User: The target is the Zn-ribbon domain-containing OB-fold protein from Alphaproteobacteria: MIEHLVPMSGDRPYPPRTTDFTQTFWDGLSERRFLTTVCKECGKKTFPPKPICPACMSAKVEWVELAGEGHIYSFTIIHAAPSIFSQETPYAVGIVDTVEGLRLGARLLMSPDRLRVSMPVSIARMDYEDGPYFGFVETKGDSADV

The starting antibody Fv, numbered sequentially along each chain, is: VH: QVQLQHSGGGLEQPGGSLRISCAASGFTFSNYAFSWVRQAPGKGLQWVSTISQSGRITHYADSVRGRFTVSRDTSKNMVYLQMNSLRVEDTALYYCVKSGTILDFWGQGTLVTVSS VL: DIQMTQSPATLSVSPGETVTLSCRASQSIGRYVAWYRHKAGQAPMILVSGANTLASGAPARFSGSGYGTEFTLTITSLQSEDFAVYYCLQYLSKPYTFGQGTKVEVK

The two are predicted to dock like this:
Amino acid sequence: MIEHLVPMSGDRPYPPRTTDFTQTFWDGLSERRFLTTVCKECGKKTFPPKPICPACMSAKVEWVELAGEGHIYSFTIIHAAPSIFSQETPYAVGIVDTVEGLRLGARLLMSPDRLRVSMPVSIARMDYEDGPYFGFVETKGDSADV
Amino acid sequence: QVQLQHSGGGLEQPGGSLRISCAASGFTFSNYAFSWVRQAPGKGLQWVSTISQSGRITHYADSVRGRFTVSRDTSKNMVYLQMNSLRVEDTALYYCVKSGTILDFWGQGTLVTVSS
Amino acid sequence: DIQMTQSPATLSVSPGETVTLSCRASQSIGRYVAWYRHKAGQAPMILVSGANTLASGAPARFSGSGYGTEFTLTITSLQSEDFAVYYCLQYLSKPYTFGQGTKVEVK
């Protein structure tokens, strides 16, 4: 269950394209669940969720919840962005390695000054006015965060 | 221009049923969740129900759960509230609300009166 | 359920005054507060979301603040259309809950 909620201004800059399949992910996010698919035949998890397992081509996939924990593999800070992001600059994006062994790109929501490779991060739901998105925050539990 | 047009209000007896409707235009209907919010005479605002963007997830206030059903029809850009087993305390002005994460645009409302 | 308590219940003021309305949550809700103006005979209008973000189309004389359990809406230089009922809303978790409202009326 996603514990970190961050209110955002305005609508999502790139609203997701949704299909009957991808709706399960977005509905899950609205309910504070970070979901992906796992193959019932070979056990591979993939992100983004896929209706067919890329490892064994089985269509027998099911939805599972991810822990929402990982660490920063790499990051960059965006200073000059298209106008739809201009109110949010500077902002960070990065690659996160999750505890399940998945690698994914996402917004990094902590102060740019705190970013470092291998920083522990937790999933956050970004609550735009038109709907949710996701990013990562610095993992709590360190008294230095207070 | 965003518009939410209400229809279907009226008078019913306790125990009766009524369906109210909301027609959406001026925005991409399928991108949004919708909520129903009501205001009883002389009272404040009360959230009643929400239906998700996909229509697969619904939530209800305890006072209406099991009696009211929210639904949507993307082909017609319509949101519905089916109200069964009506009670006098359901008497209110019912607002349809475009609601992503917040309740940001409200229709003018439709009046539902429940009296014997 | 999270309860929202507004104060004062009624505020009698003159046009051009600056006023502050208060809203208290029964438990921490972070910044998940929106404020609405509800004029008689009209649909409610969103003024502020996320505790302190002015909504698109809302007049600049409105501002919000707060975090956790205590929230305020400030209206600078009241206009004639501001004599209305104001509601705060918590939207952190369902059921979404409104405060009971603050009526702002002409003195």

All structures and binding changes here are predictions, not measurements.

Could VH p.Ser54Leu weaken the interaction with the target?

Expert: Unlikely; predicted binding stays similar. In CDR-H2, VH Ser54 rests against target Gln23 and hydrogen-bonds to Asp27. Leucine keeps only the Gln23 contact. Elsewhere, VL Ser49 gains a hydrogen bond to target Glu129 and VH Asp104 no longer sits near that like charge, which may offset the loss. The starting design remains the parent sequence, the best so far.

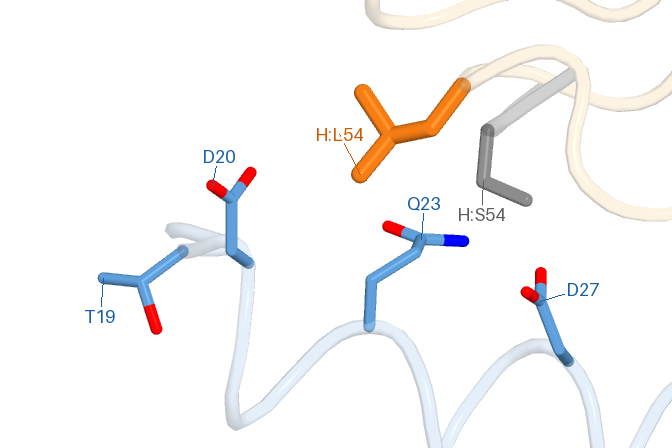
VH p.Ser54Leu is shown near target Gln23 and Asp27, with the old side chain gray, the new one orange and target residues blue. Here and below, any dashes link polar atoms that lie close in one sampled model; the text goes by what most predictions agree on, which may be fewer bonds.

User: Should I expect VH p.Thr101Ser to boost binding?

Expert: No, expect no change, so threonine stays. This CDR-H3 residue hydrogen-bonds to the backbone of target Tyr128 and Glu129. Serine preserves both bonds and the contact with Asp127, while losing packing against Glu129. The missing methyl group seems to matter little.

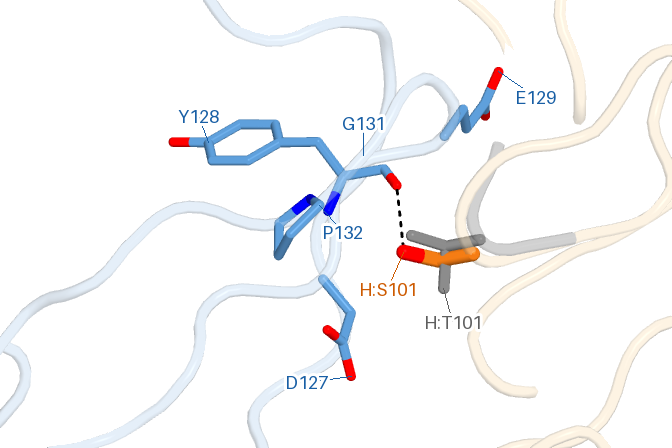
VH p.Thr101Ser is shown with target Asp127, Tyr128 and Glu129.

User: Up, down, or flat: how does VH p.Ile57Thr + VL p.Tyr32Glu affect binding?

Expert: Sharply down in the prediction, and the mutant is dropped. No reliable pose emerges, so only the old contacts offer clues. VH Ile57 lies against target Asp27 and Glu31. VL Tyr32, in CDR-L1, covers target Leu5, Pro7 and Asp127, and hydrogen-bonds to Asp127 and the Val6 backbone. Glutamate would remove that ring and put a negative charge beside Asp127, though either swap could be responsible.

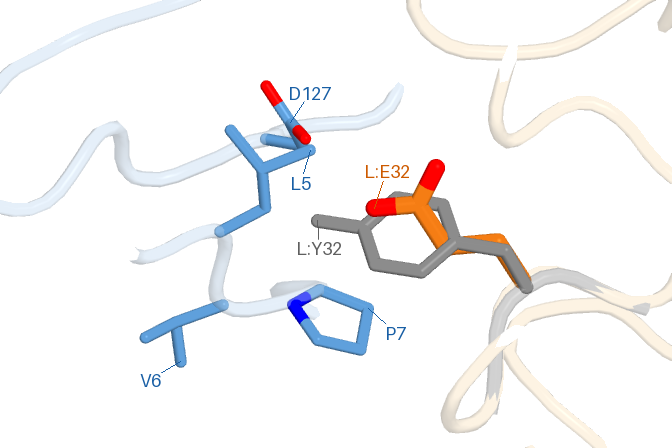
VL p.Tyr32Glu is laid onto the earlier pose beside target Leu5, Val6, Pro7 and Asp127.

User: In your view, is VH p.Gln53Lys + VH p.Ile57His a gain or a loss?

Expert: Seemingly a large loss of predicted binding, without a dependable pose, so neither swap stays. VH Gln53 only grazes target Arg12 and Thr18, and lysine might be repelled by that arginine. Histidine may fit poorly where VH Ile57 meets target Asp27 and Glu31. Both mutants lacking this isoleucine fare badly, but neither isolates it.

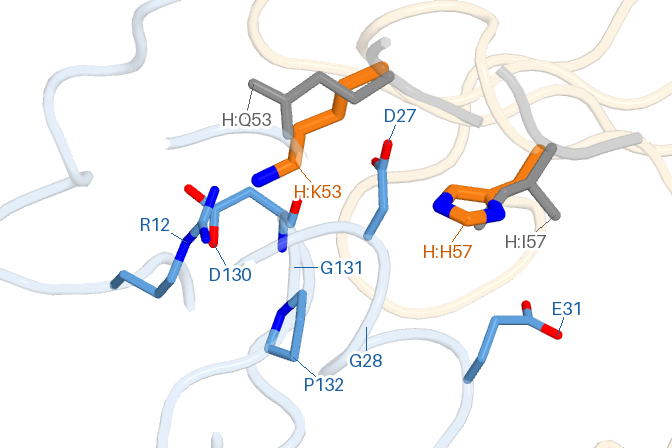
VH p.Gln53Lys + VH p.Ile57His is laid onto the earlier pose near target Arg12, Asp27 and Glu31.

User: Could VH p.Ser54Tyr weaken the interaction?

Expert: Unlikely; it should strengthen it, by the prediction. Tyrosine gives up serine's hydrogen bond to target Asp27 but reaches Thr18 as well as Gln23, and VH Arg56 now also meets Gln23. The broad ring probably covers surface that serine and leucine miss. This mutant becomes the parent sequence.

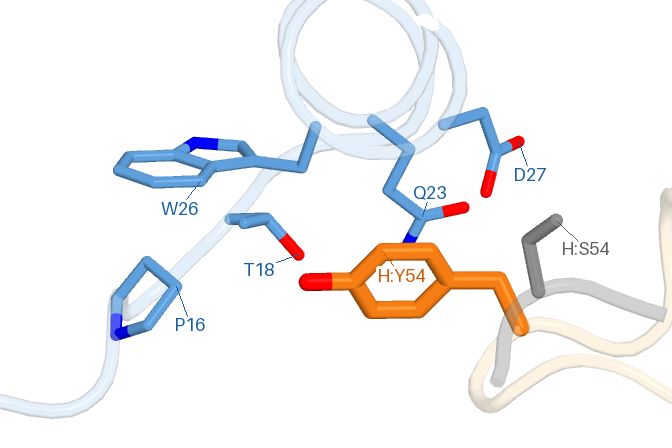
VH p.Ser54Tyr is shown with target Thr18, Gln23 and Asp27.

User: Should I expect VL p.Thr53Asn to boost binding?

Expert: No, expect much the same binding. In CDR-L2, threonine just brushes target Ser9, and asparagine brushes Met8 and Ser9. Neither small polar side chain engages firmly here, and the parent sequence is unchanged.

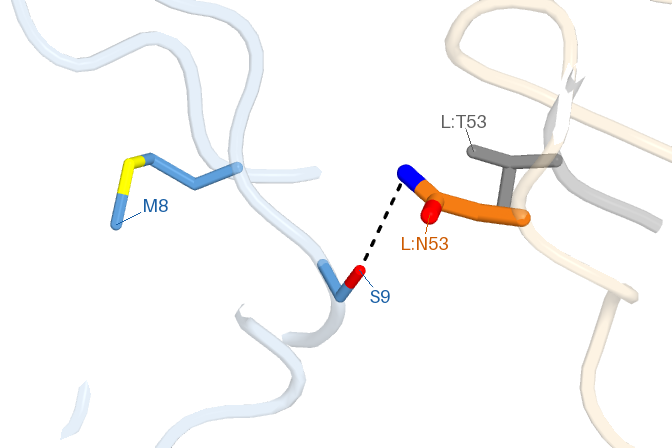
VL p.Thr53Asn is shown with target Met8 and Ser9.

User: Up, down, or flat for VH p.Tyr54Ile?

Expert: Far down, as modelled, so tyrosine stays. Its ring lies against target Thr18 and Gln23, whereas the mutant has no trustworthy pose. Since leucine and serine are tolerated here, losing the ring is probably only part of the cause. Isoleucine's branch next to the backbone may suit this loop poorly.

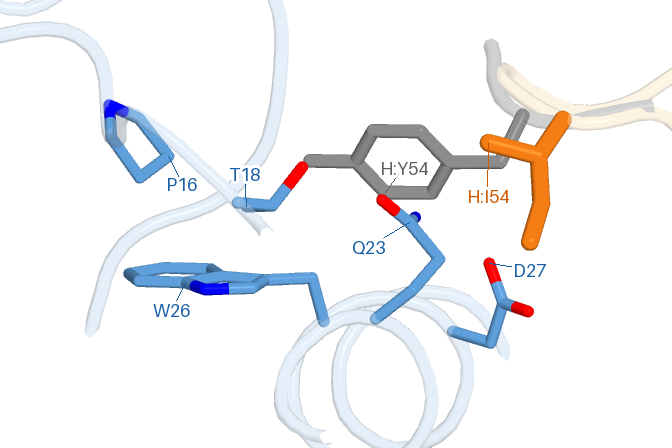
VH p.Tyr54Ile is shown with target Thr18, Gln23 and Trp26.

User: Is VH p.Ser52Leu + VL p.Thr53Asn a gain or a loss?

Expert: Seemingly a gain in predicted binding, and both swaps enter the parent sequence. VH Ser52 skims target Asp27, while leucine also lightly reaches Ser30 and Glu31. VL Asn53 now settles against target Ser9. VH Gln53 gains a hydrogen bond to the target's Asp130 backbone, and VH Tyr54 adds contact with Asp27. Asparagine alone is neutral, so leucine, alone or with it, may help seat CDR-H2.

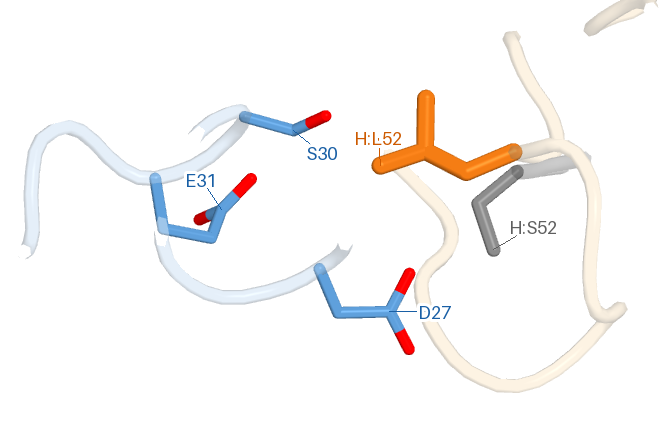
VH p.Ser52Leu is shown with target Asp27, Ser30 and Glu31.

User: Could VH p.Arg56Ser weaken the interaction?

Expert: Yes, it likely weakens it severely, and the prediction finds no convincing pose. VH Arg56 hydrogen-bonds to target Gln23, Thr24 and the Asp20 backbone. Serine is probably too short, with too few donor groups, to span those partners. Arginine is retained.

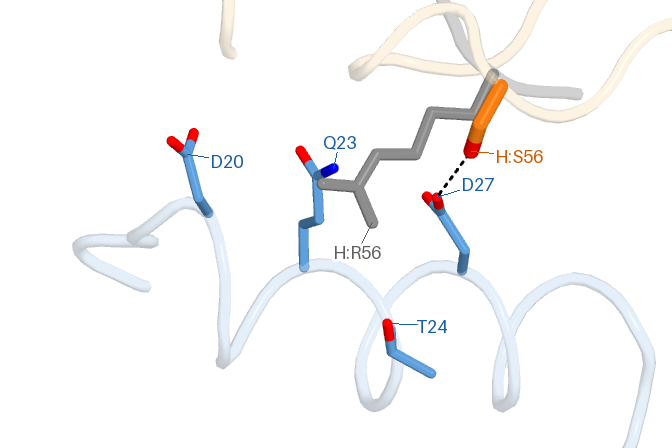
VH p.Arg56Ser is shown with target Asp20, Gln23 and Thr24.

User: Should I expect VH p.Tyr54Arg + VL p.Asn53Leu to boost binding?

Expert: No, expect a decline; the parent sequence stands. VH Tyr54 by now spans target Thr18, Gln23, Trp26 and Asp27. Arginine leaves Trp26 and Asp27, forming a salt bridge with Asp20 and bonds to the Thr18 and Thr19 backbone. VL Leu53 trades target Ser9 for Pro7 and Met8. Hydrogen bonds from VH Tyr32, Gln53 and Arg56 to target Asp11, Asp130 and Gln23, respectively, disappear. The new contacts apparently fail to compensate, though the swaps cannot be separated.

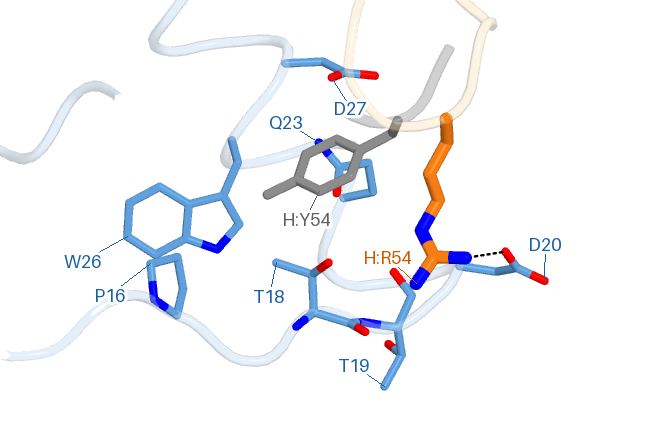
VH p.Tyr54Arg is shown with target Thr18, Thr19, Asp20, Gln23 and Trp26.

User: Up, down, or flat for VH p.Asp104Arg?

Expert: Up, according to the prediction. In CDR-H3, aspartate sits close to two like charges, target Asp11 and Glu129. Arginine removes that pairing and forms a salt bridge with Glu129, plausibly turning repulsion into attraction. The swap joins the parent sequence.

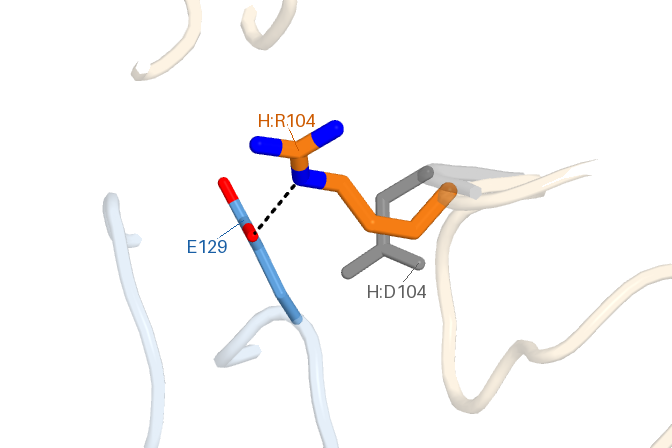
VH p.Asp104Arg is shown with target Glu129.

User: Is VH p.Gln53Leu a gain or a loss?

Expert: Seemingly a loss in computed binding, so glutamine stays. Leucine cannot make its side-chain hydrogen bond to the target's Asp130 backbone. It instead lies against Thr18 and Gln23, with a backbone bond to Asp27. VH Tyr54 loses those same Thr18 and Gln23 contacts, and VH Tyr32 loses its bond to target Asp11. Leucine appears to displace a useful neighbor, a cost that new hydrogen bonds from VH Asn31 do not seem to repay.

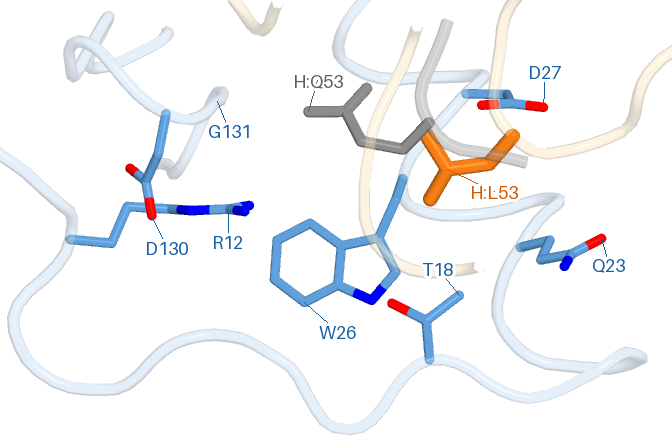
VH p.Gln53Leu is shown with target Thr18, Gln23, Asp27 and Asp130.

User: Could VH p.Gly100Arg weaken the interaction?

Expert: Yes, it is predicted to weaken it greatly, and glycine is kept. This CDR-H3 residue lightly touches target Glu129, Asp130 and Gly131. Arginine presses against Asp130 without forming a salt bridge. VH Thr101 loses its backbone bond to target Glu129, and VL Asn53 leaves target Ser9. Even beside acidic residues, a bulky positive side chain may disrupt a close backbone fit.

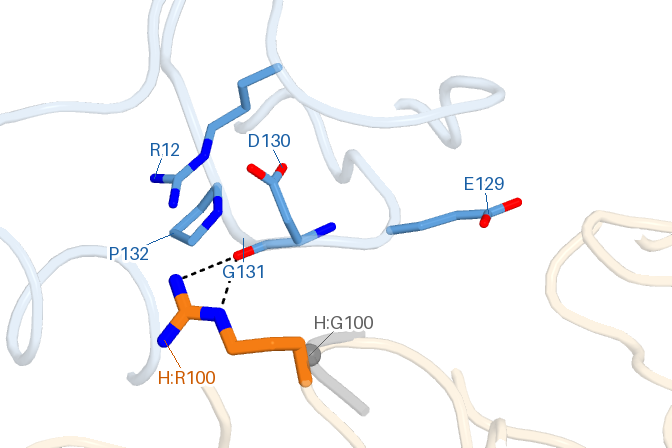
VH p.Gly100Arg is shown with target Glu129, Asp130 and Gly131.

User: Should I expect VH p.Leu52Lys + VL p.Tyr91Phe to boost binding?

Expert: No, expect a steep decline; neither swap is adopted. Lysine replaces leucine's light contacts with a hydrogen bond to target Ser30 and a salt bridge to Glu31. In CDR-L3, VL Tyr91 grazes target Pro7, while phenylalanine has no consistent contact. These changes do not explain so large a drop, and either swap could cause it.

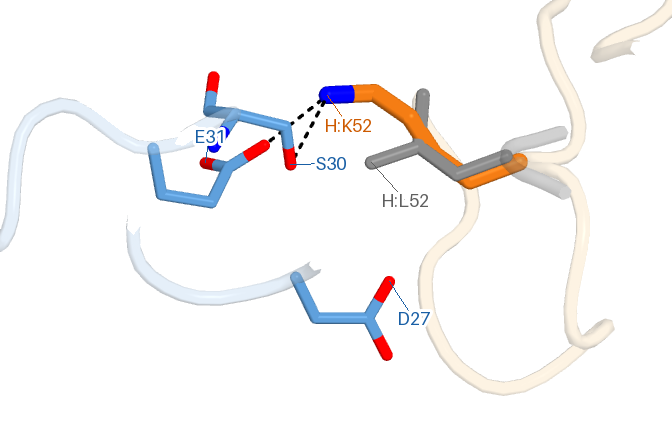
VH p.Leu52Lys is shown with target Asp27, Ser30 and Glu31.

User: Up, down, or flat for VL p.Arg31Ala?

Expert: Flat, as predicted, leaving the parent sequence as it is. The CDR-L1 arginine leans on target Pro7 without a hydrogen bond or salt bridge, and alanine hardly reaches it. That contact seems dispensable.

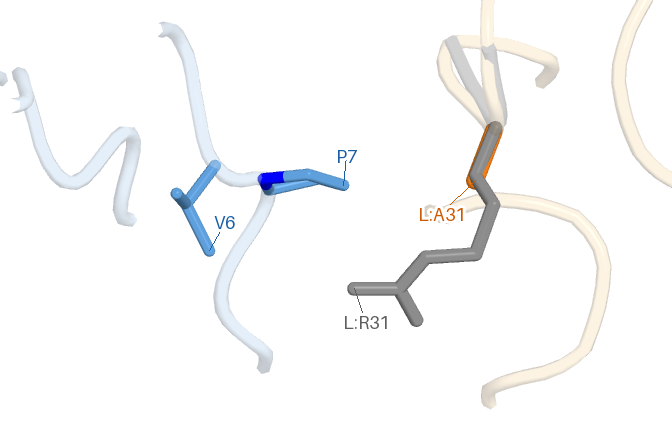
VL p.Arg31Ala is shown with target Val6 and Pro7.

User: Is VH p.Tyr54Ser a gain or a loss?

Expert: Seemingly a loss of modelled binding, so tyrosine remains. Serine restores the hydrogen bond to target Asp27 and keeps Gln23, but abandons Thr18 and Trp26. VH Tyr32 also loses its bond to target Asp11. Once more, broad aromatic contact appears to be worth more here than one hydrogen bond.

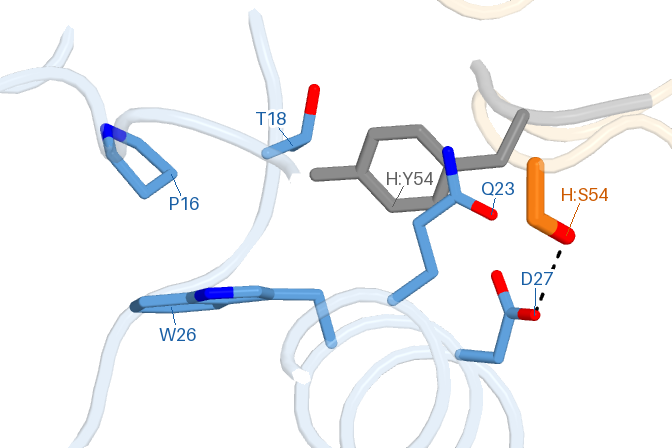
VH p.Tyr54Ser is shown with target Thr18, Gln23, Trp26 and Asp27.

User: Could VL p.Asn53Tyr weaken the interaction?

Expert: Unlikely; predicted binding should stay similar, and asparagine is kept. Tyrosine extends the contact from target Ser9 to Pro7 and Met8, and hydrogen-bonds to the Pro7 backbone. However, VH Tyr32 and Gln53 lose their bonds to target Asp11 and Asp130, respectively, so gains and losses may cancel.

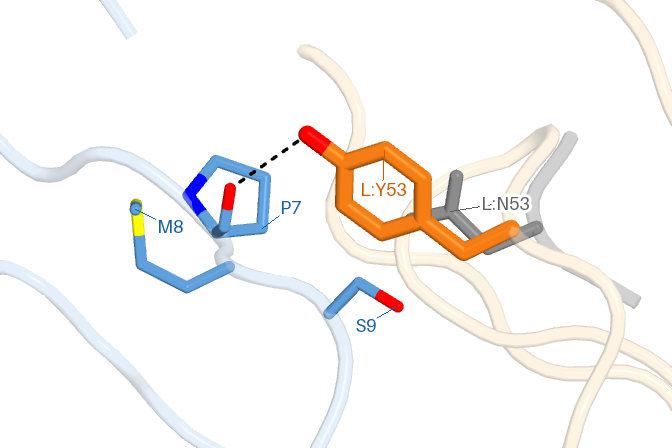
VL p.Asn53Tyr is shown with target Pro7, Met8 and Ser9.

User: Which design is best overall?

Expert: It carries VH p.Ser52Leu + VH p.Ser54Tyr + VH p.Asp104Arg + VL p.Thr53Asn. It has a confidently modelled interface and is predicted to bind far better than the start. Its sequence is: VH: QVQLQHSGGGLEQPGGSLRISCAASGFTFSNYAFSWVRQAPGKGLQWVSTILQYGRITHYADSVRGRFTVSRDTSKNMVYLQMNSLRVEDTALYYCVKSGTILRFWGQGTLVTVSS VL: DIQMTQSPATLSVSPGETVTLSCRASQSIGRYVAWYRHKAGQAPMILVSGANNLASGAPARFSGSGYGTEFTLTITSLQSEDFAVYYCLQYLSKPYTFGQGTKVEVK

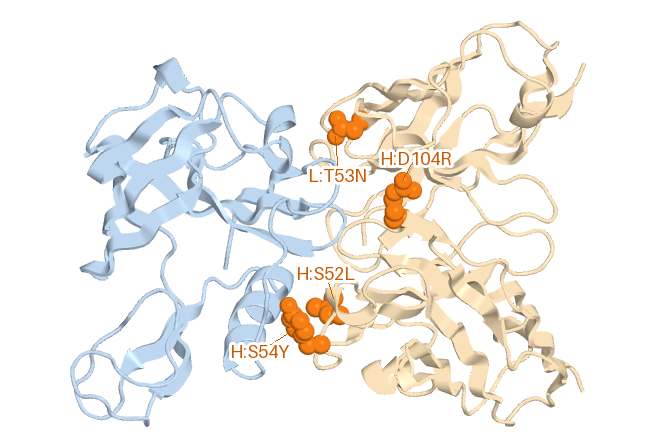
The whole final complex is shown with the target pale blue, the binder pale orange and side chains that differ from the start as orange spheres.

User: What does this target want from a binder?

Expert: Around the target's Gln23 to Glu31 helix, the predictions favor a broad aromatic ring at VH 54 and arginine's multiple hydrogen bonds at VH 56. Glutamine at VH 53 bonds to the target's Asp130 backbone. Leucine at VH 52 and isoleucine at VH 57 also look suitable, though neither is tested alone.

At the acidic stretch from target Asp127 to Asp130, they favor glycine at VH 100, threonine or serine with intact backbone bonds at VH 101, and a positive charge at VH 104. Tyrosine at VL 32 bridges target Leu5, Pro7 and Asp127 and is probably worth keeping, while VL 31 and VL 53 are more forgiving.

They argue against isoleucine at VH 54, leucine at VH 53, shortening VH Arg56, bulk at VH 100 and, less certainly, an acid at VL 32. Added positive charge is no general remedy: it is predicted to help at VH 104, where it replaces a like-charge pairing without costing other contacts.